User: The target is a putative NAD(P)H nitroreductase from Bacillales.

Target sequence: MTLSEVIKNRRSIQLYEDKPVPLDELKELLETAIWVPNHKMTEPWRFIFIQGDSRKHLAEINRKLNEKGTTLEEKKKHGEIAYQKIMDVPLFLMVVMNENPNMKLREEDYAATSCVVQNFSLLAWEKGIGMIWKTNQLTTNIEVRDTYGVKPGEKIAAMLQIGYPAKVPKERPRKQAKTLISEFH

Starting binder: MSKLYKKVSNYAEAELEWIIEEGKKGKAKEFDFLIGMIYDLAKQAYIQYEDEFSDEEWAEFRKMMRKYMKELLKVLKEKRKEEAENGEDDDD

Computed backbone of the complex, before any changes:
């Protein structure tokens, strides 16, 4: 596959096969993925993998957040669904970044970190491994941060759910870039 | 105080201490972000633990948040004084 084909064919994957993901290969892909433009070479990112039984902590937090309804029975049902949604994910990667109090540097660091995430997603896709980038309530949850060692002054820039695709969604259309171009001569 | 409250309050205090230390290192113009972090921490705690903490635990949490906000604002006042005395250019 060409680079263009990988970019166009990549999909966000939410449904995964029940099979292990090659963690050592993914770690090697990160060695490539970090080759991004980074003003002042701050290298603000670090990576936390969550797999196997350690996912149970995340699943319990998600259960508690989703125990909602008018009856105890409904609350338990919604909580169990939320727990299983986490346990159905073979591997999580939290991409964590330092937050610089200087707004310009902070914006540049987030942009650079986002490039790492995209490089990683493309490299993984080329290997047949899918993922989805989550920035939901788990990424700002105090208990998640404390449990998995996210430190003061750090932001979870991405909670990546990673696995072999069980279902590949249809592409979503894009506006043609030509309709978005302005030229000055 | 419950085991959950102690865990959350210890986490929050570590964040607040980091905020103070960053304020001491930085420039006055960066304090809007640091102040925002204190507000965001309070908001996240409320969203996540509204039904989990007793009224006593919430009172103690708010007392801690106010203490650190007051300290941060004191650091800011000192930073503004230093920058004015030194003629420091904020746009460097």
């Amino acid at each position: 596959m060409t680079l263009s084909e990988v970019i166009k064919n990549r999909r966000s994957i939410q449904l995964y096969e029940d099979k292990p993901v090659p963690l050592d290969e993914l770690k090697e892909l990160l060695e490539t993925a970090i080759w991004v433009p980074n003003h002042k070479m701050t290298e603000p990112w670090r990576f936390i993998f969550i797999q196997g039984d350690s996912r149970k902590h995340l699943a319990e937090i998600n259960r508690k957040l989703n125990e909602k309804g008018t009856t105890l029975e409904e609350k338990k049902k919604h909580g169990e669904i939320a727990y299983q949604k986490i346990m159905d994910v073979p591997l999580f990667l939290m991409v964590v970044m330092n937050e610089n109090p200087n707004m310009k540097l902070r914006e540049e660091d987030y942009a650079a970190t986002s490039c790492v995430v995209q490089n990683f997603s493309l490299l993984a896709w080329e290997k047949g491994i899918g993922m989805i980038w989550k920035t939901n309530q788990l990424t700002t949850n105090i208990e998640v941060r404390d449990t998995y060692g996210v430190k003061p002054g750090e932001k979870i820039a991405a909670m990546l759910q990673i696995g072999y695709p069980a279902k590949v969604p249809k592409e979503r259309p894009r506006k043609q870039a030509k309709t978005l171009i302005s030229e000055f001569h | 105080m419950s085991k959950l409250y102690k865990k959350v309050s210890n986490y929050a205090e570590a964040e607040l201490e980091w905020i103070i230390e960053e304020g001491k290192k930085g420039k006055a113009k960066e304090f809007d972000f640091l102040i925002g972090m204190i507000y965001d921490l309070a908001k996240q705690a409320y969203i996540q633990y509204e039904d989990e903490f007793s009224d006593e635990e919430w009172a103690e949490f708010r007392k801690m948040m106010r203490k650190y906000m007051k300290e941060l604002l004191k650091v800011l006042k000192e930073k503004r004084k230093e920058e004015a005395e030194n003629g420091e250019d904020d746009d460097d």

Every structure and effect on binding discussed here is computed rather than measured.

The first step is Q44E, where the binder's Gln44 rests against the target's Thr140 and hydrogen-bonds to it. What happens?

Advisor: The predicted effect is negative, so the start remains the working design. No reliable bound arrangement emerges. Possibly a charged carboxylate suits this contact less than a neutral amide does in this design.

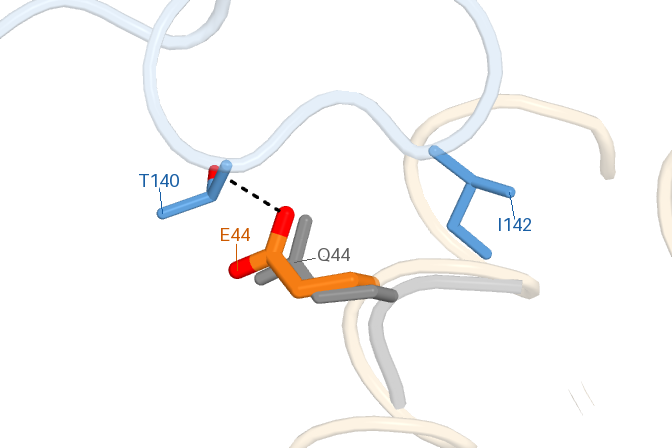
Q44E beside target Thr140 and Ile142, with the old side chain gray, the new one orange and target residues blue. The close-ups each come from a single predicted structure, whose polar contacts are dashed; a bond that most other predictions lack is treated as absent in the text.

User: What about E22Q in helix 1? Glu22 only grazes target Pro101.

Advisor: It ranks about the same and is not kept. Gln22 settles against Pro101, and contacts appear elsewhere, but they bring no clear benefit.

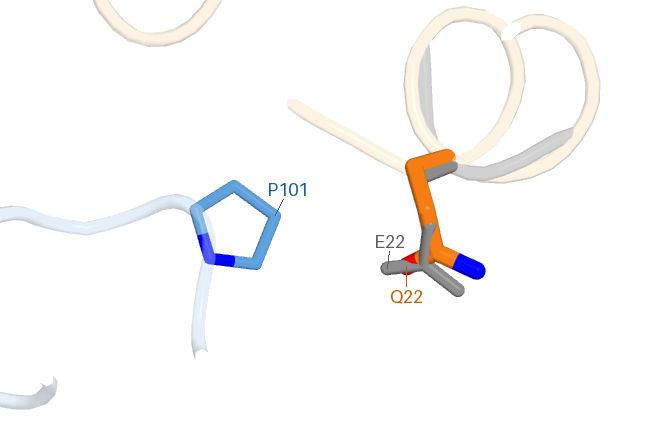
E22Q beside target Pro101.

User: Phe33, in helix 2, lies against target Glu99, Pro101 and Arg106. How does F33K fare?

Advisor: It is predicted to diminish binding greatly and is dropped. The binder's placement becomes uncertain; a flexible, charged lysine probably substitutes poorly for a flat nonpolar ring.

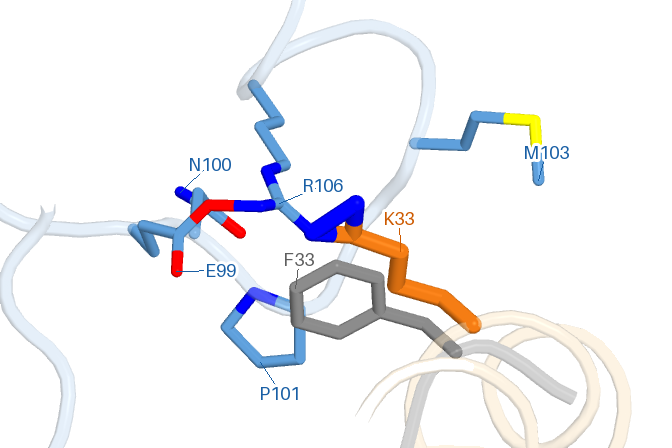
F33K among target Glu99, Pro101, Met103 and Arg106.

User: And E15L with E30V? Glu15 in helix 1 touches target Pro152, and Glu30 in helix 2 touches target Pro101.

Advisor: The pair ranks far worse and is set aside, with no dependable model of the complex. These sites may prefer polar side chains, but the two effects cannot be separated.

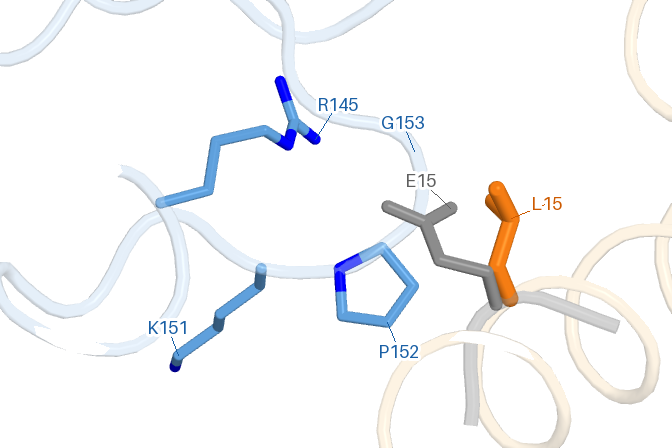
E15L near target Arg145, Pro152 and Gly153.

User: Next come F33W and Q44H, changing the ring against target Pro101 and the amide bonded to target Thr140.

Advisor: Their predicted effect is negative, and neither stays. The binder cannot be placed with confidence. Either new ring might fit poorly, though that is conjecture.

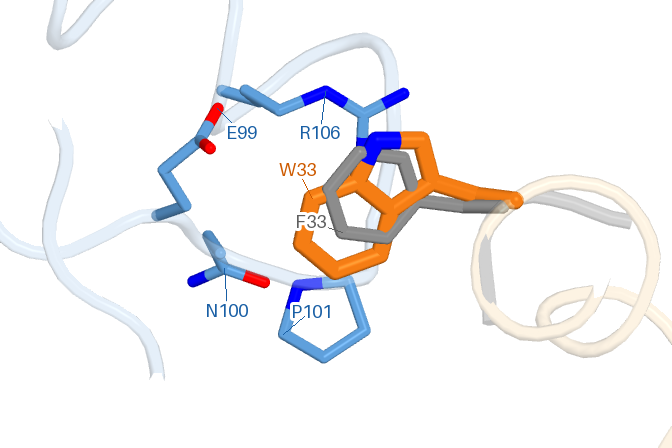
F33W near target Glu99, Pro101 and Arg106.

User: Leu41 in helix 2 just brushes target Ile142. What does L41K do?

Advisor: It ranks far worse and is discarded. No trustworthy complex is predicted, but a charge beside the nonpolar Ile142 could be costly, or leucine may support the binder's own fold.

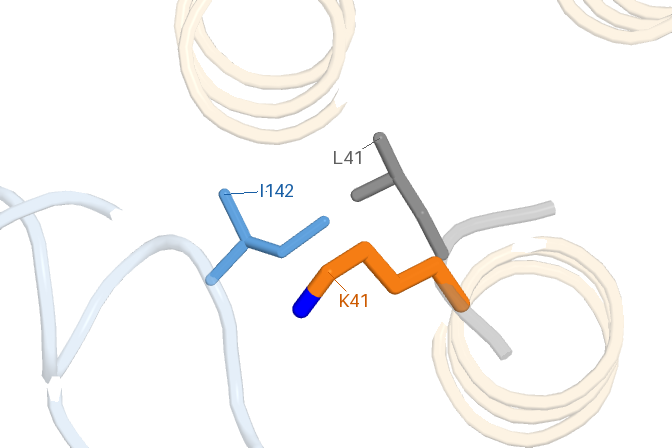
L41K beside target Ile142.

User: F33Y adds a hydroxyl to the ring touching target Glu99, Pro101 and Arg106. The result?

Advisor: A strongly negative predicted effect, leaving the start as the working design. The bound geometry is unresolved. Perhaps the hydroxyl would be shielded from water without finding a partner.

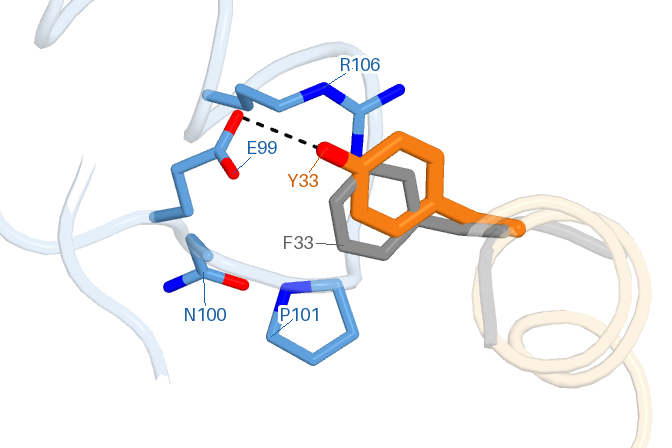
F33Y near target Glu99, Pro101 and Arg106.

User: How about E52R? Glu52, in helix 2, has no consistent contact with the target.

Advisor: This is predicted to boost binding greatly, and it becomes the working design. Arg52 forms a salt bridge with target Glu143 and lies against target Lys64. Binder Leu4 and Lys7 also gain contacts, while Gln48 and Tyr49 lose theirs with target Ile142. Reversing the charge likely turns repulsion from Glu143 into attraction.

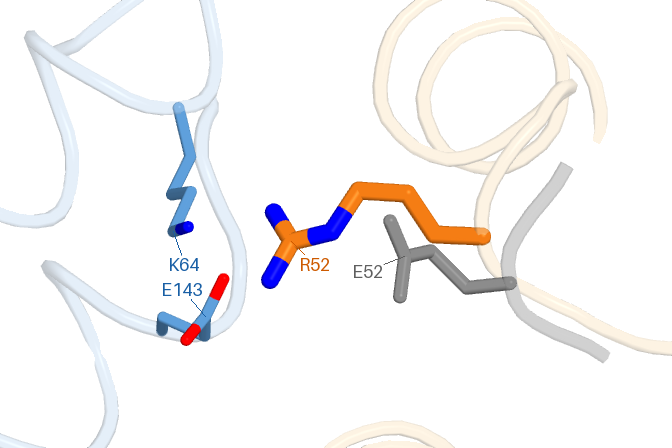
E52R with target Lys64 and Glu143.

User: The next step combines M37K and Q44E in helix 2. Met37 has no lasting target contact, and Gln44 bonds to target Thr140.

Advisor: The pair ranks better, and both are carried forward. Lys37 makes a salt bridge with target Glu99, while Glu44 preserves the packing and hydrogen bond with Thr140. The bridge is a plausible cause, since Q44E alone ranks worse on the start. However, the background now differs, and M37K is not tested alone.

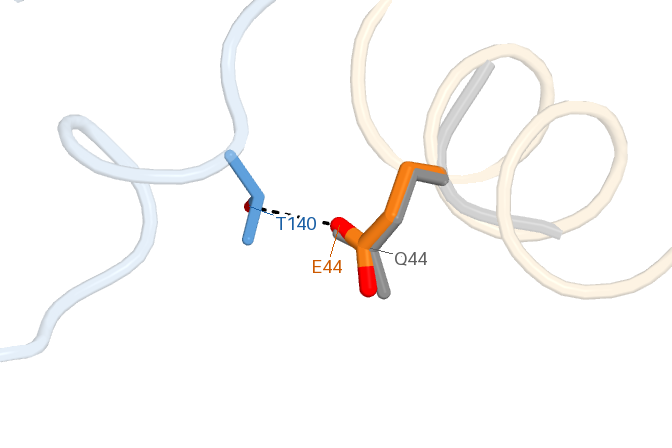
Q44E beside target Thr140.

User: What of K7Q with V8W in helix 1? Lys7 touches target Glu143 and forms a salt bridge with target Asp146; Val8 sits against target Ile142.

Advisor: Together they are predicted to diminish binding sharply, so the working design stands. Gln7 scarcely reaches Asp146. Trp8 still meets Ile142, but binder Leu4, Tyr11 and Leu41 lose contacts. The missing charge, the added bulk or both could be responsible.

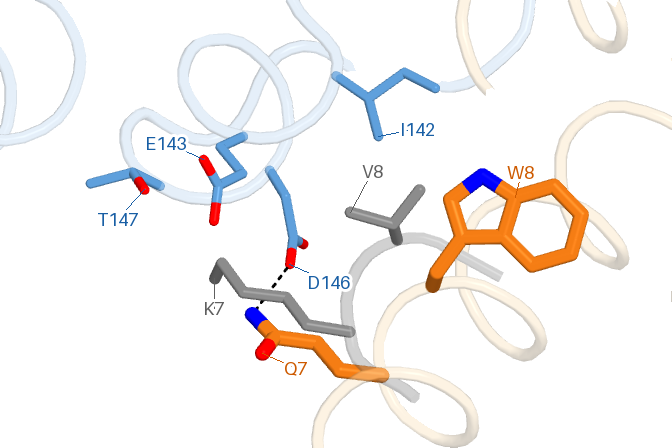
K7Q and V8W near target Ile142, Glu143, Asp146 and Thr147.

User: And K7R, at the same lysine beside target Glu143 and Asp146?

Advisor: The predicted effect is positive, and Arg7 joins the working design. It gives up the Glu143 contact but keeps the Asp146 salt bridge and adds a hydrogen bond to target Thr147. Its broad guanidinium group probably serves both partners at once.

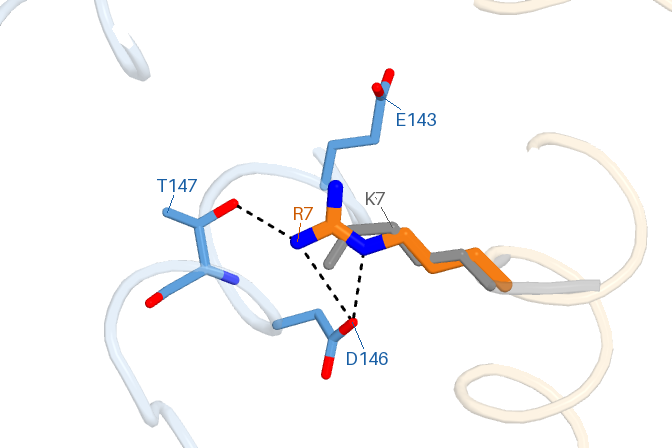
K7R with target Glu143, Asp146 and Thr147.

User: Glu15 now pairs with target Arg145, touches Pro152 and hydrogen-bonds to the Gly153 backbone. What follows from E15Y?

Advisor: The predicted effect is neutral, so Glu15 stays. Tyr15 lies over Pro152 and Gly153 and retains the backbone bond. That packing may offset the loss of the salt bridge and of contacts at binder Glu22 and Glu30.

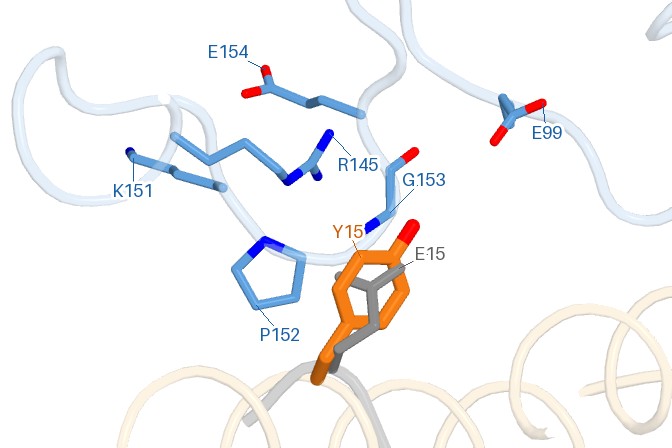
E15Y near target Arg145, Pro152 and Gly153.

User: Consider L4V with Q48R. Leu4 in helix 1 touches target Glu143. Gln48 in helix 2 touches target Leu65 and hydrogen-bonds to Thr140, Asn141 and the Gln137 backbone.

Advisor: This variant ranks worse and is left behind. Val4 hardly reaches Glu143, and Arg48 bonds only to Gln137. Reduced packing and a broken hydrogen-bond network may both contribute.

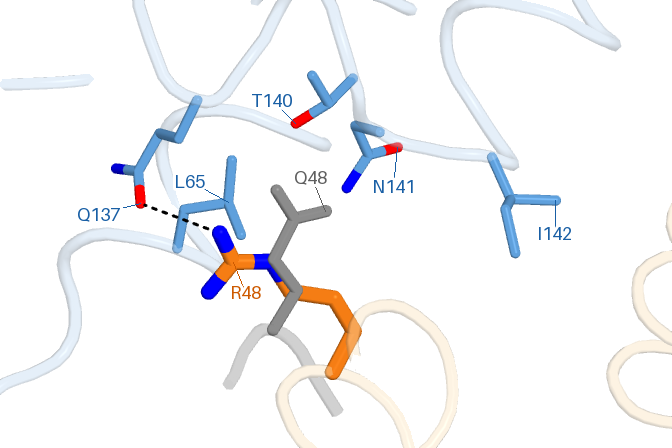
Q48R among target Leu65, Gln137, Thr140 and Asn141.

User: What about Y11I with F33W? Tyr11 in helix 1 lies against target Ile142, Arg145 and Asp146, hydrogen-bonding to Arg145 and the Val150 backbone. Phe33 still meets target Glu99, Pro101 and Arg106.

Advisor: The combination is predicted to diminish binding and is not adopted. Ile11 touches Ile142 and Asp146 but makes neither hydrogen bond, while Trp33 keeps phenylalanine's partners. That suggests a cost at position 11, although tryptophan could also contribute.

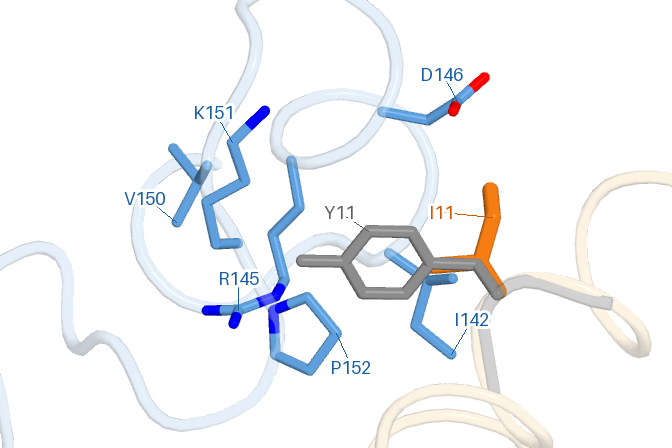
Y11I near target Ile142, Arg145, Asp146 and Val150.

User: F33V puts a smaller side chain at that Glu99, Pro101 and Arg106 patch of the target. How does it rank?

Advisor: Worse, so Phe33 remains. Val33 touches Pro101, Arg106 and now target Met103, but loses Glu99. It is nonpolar, yet probably covers the patch less fully than a phenyl ring.

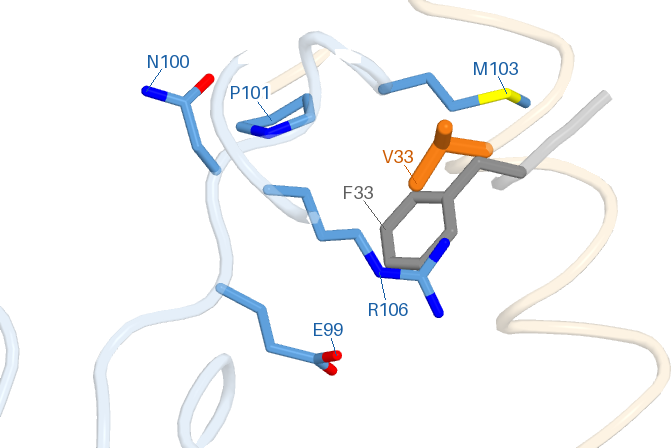
F33V among target Glu99, Pro101, Met103 and Arg106.

User: And E22Q with Q48K? Glu22 now rests on target Pro101, and Gln48 bonds to target Gln137, Thr140 and Asn141.

Advisor: The predicted effect is negative, and neither replacement is kept. Gln22 still touches Pro101. Lys48 retains target Leu65 and the Gln137 backbone bond but loses Thr140 and Asn141. Since E22Q alone is neutral on the start, position 48 is the likelier cause: lysine, like arginine, cannot both donate and accept side-chain hydrogen bonds as glutamine does.

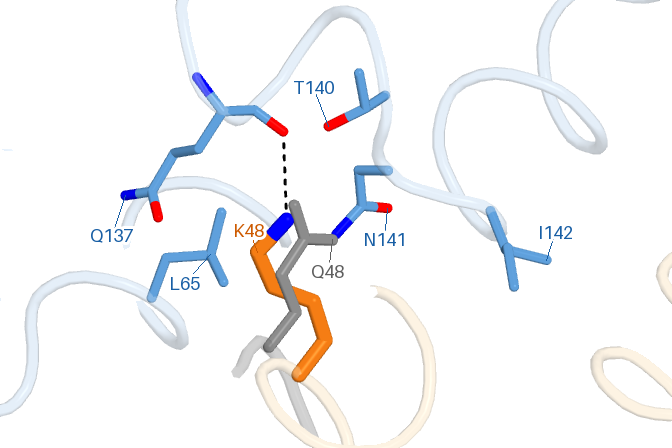
Q48K among target Leu65, Gln137, Thr140 and Asn141.

User: Which design ranks best overall?

Advisor: The one carrying K7R, M37K, Q44E and E52R. It ranks far better than the start, and its interface is predicted with confidence.

Its sequence: MSKLYKRVSNYAEAELEWIIEEGKKGKAKEFDFLIGKIYDLAKEAYIQYEDRFSDEEWAEFRKMMRKYMKELLKVLKEKRKEEAENGEDDDD

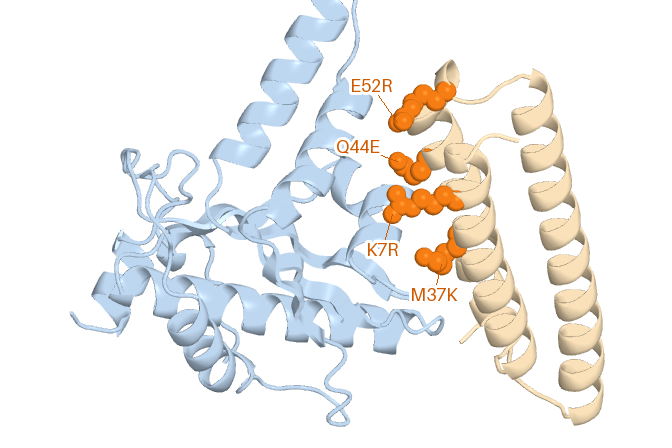
The whole final complex, with the target pale blue, the binder pale orange and side chains that differ from the start as orange spheres.

User: What does this target want from a binder?

Advisor: The predictions favor positive side chains facing the target's acidic residues: Arg52 at Glu143, Arg7 at Asp146 and, less certainly, Lys37 at Glu99.

They also favor closely fitting rings. Binder Phe33 covers the patch around target Pro101, and binder Tyr11 combines packing with hydrogen bonds around target Arg145. Binder Trp18 lies on target Pro152 and Gly153, though no alternative is tested. Around target Thr140 and Asn141, the best design uses hydrogen-bonding side chains at positions 44, 48 and 49, with glutamine apparently preferred at 48.

Positive charge is not favored everywhere: the predictions argue against lysine at binder positions 33 and 41, and probably lysine or arginine at 48. Tyrosine and valine at 33 also rank below phenylalanine. With less certainty, the paired replacements caution against removing the charge at 7, enlarging Val8, shrinking Leu4 or Tyr11, and making Glu15 and Glu30 both nonpolar.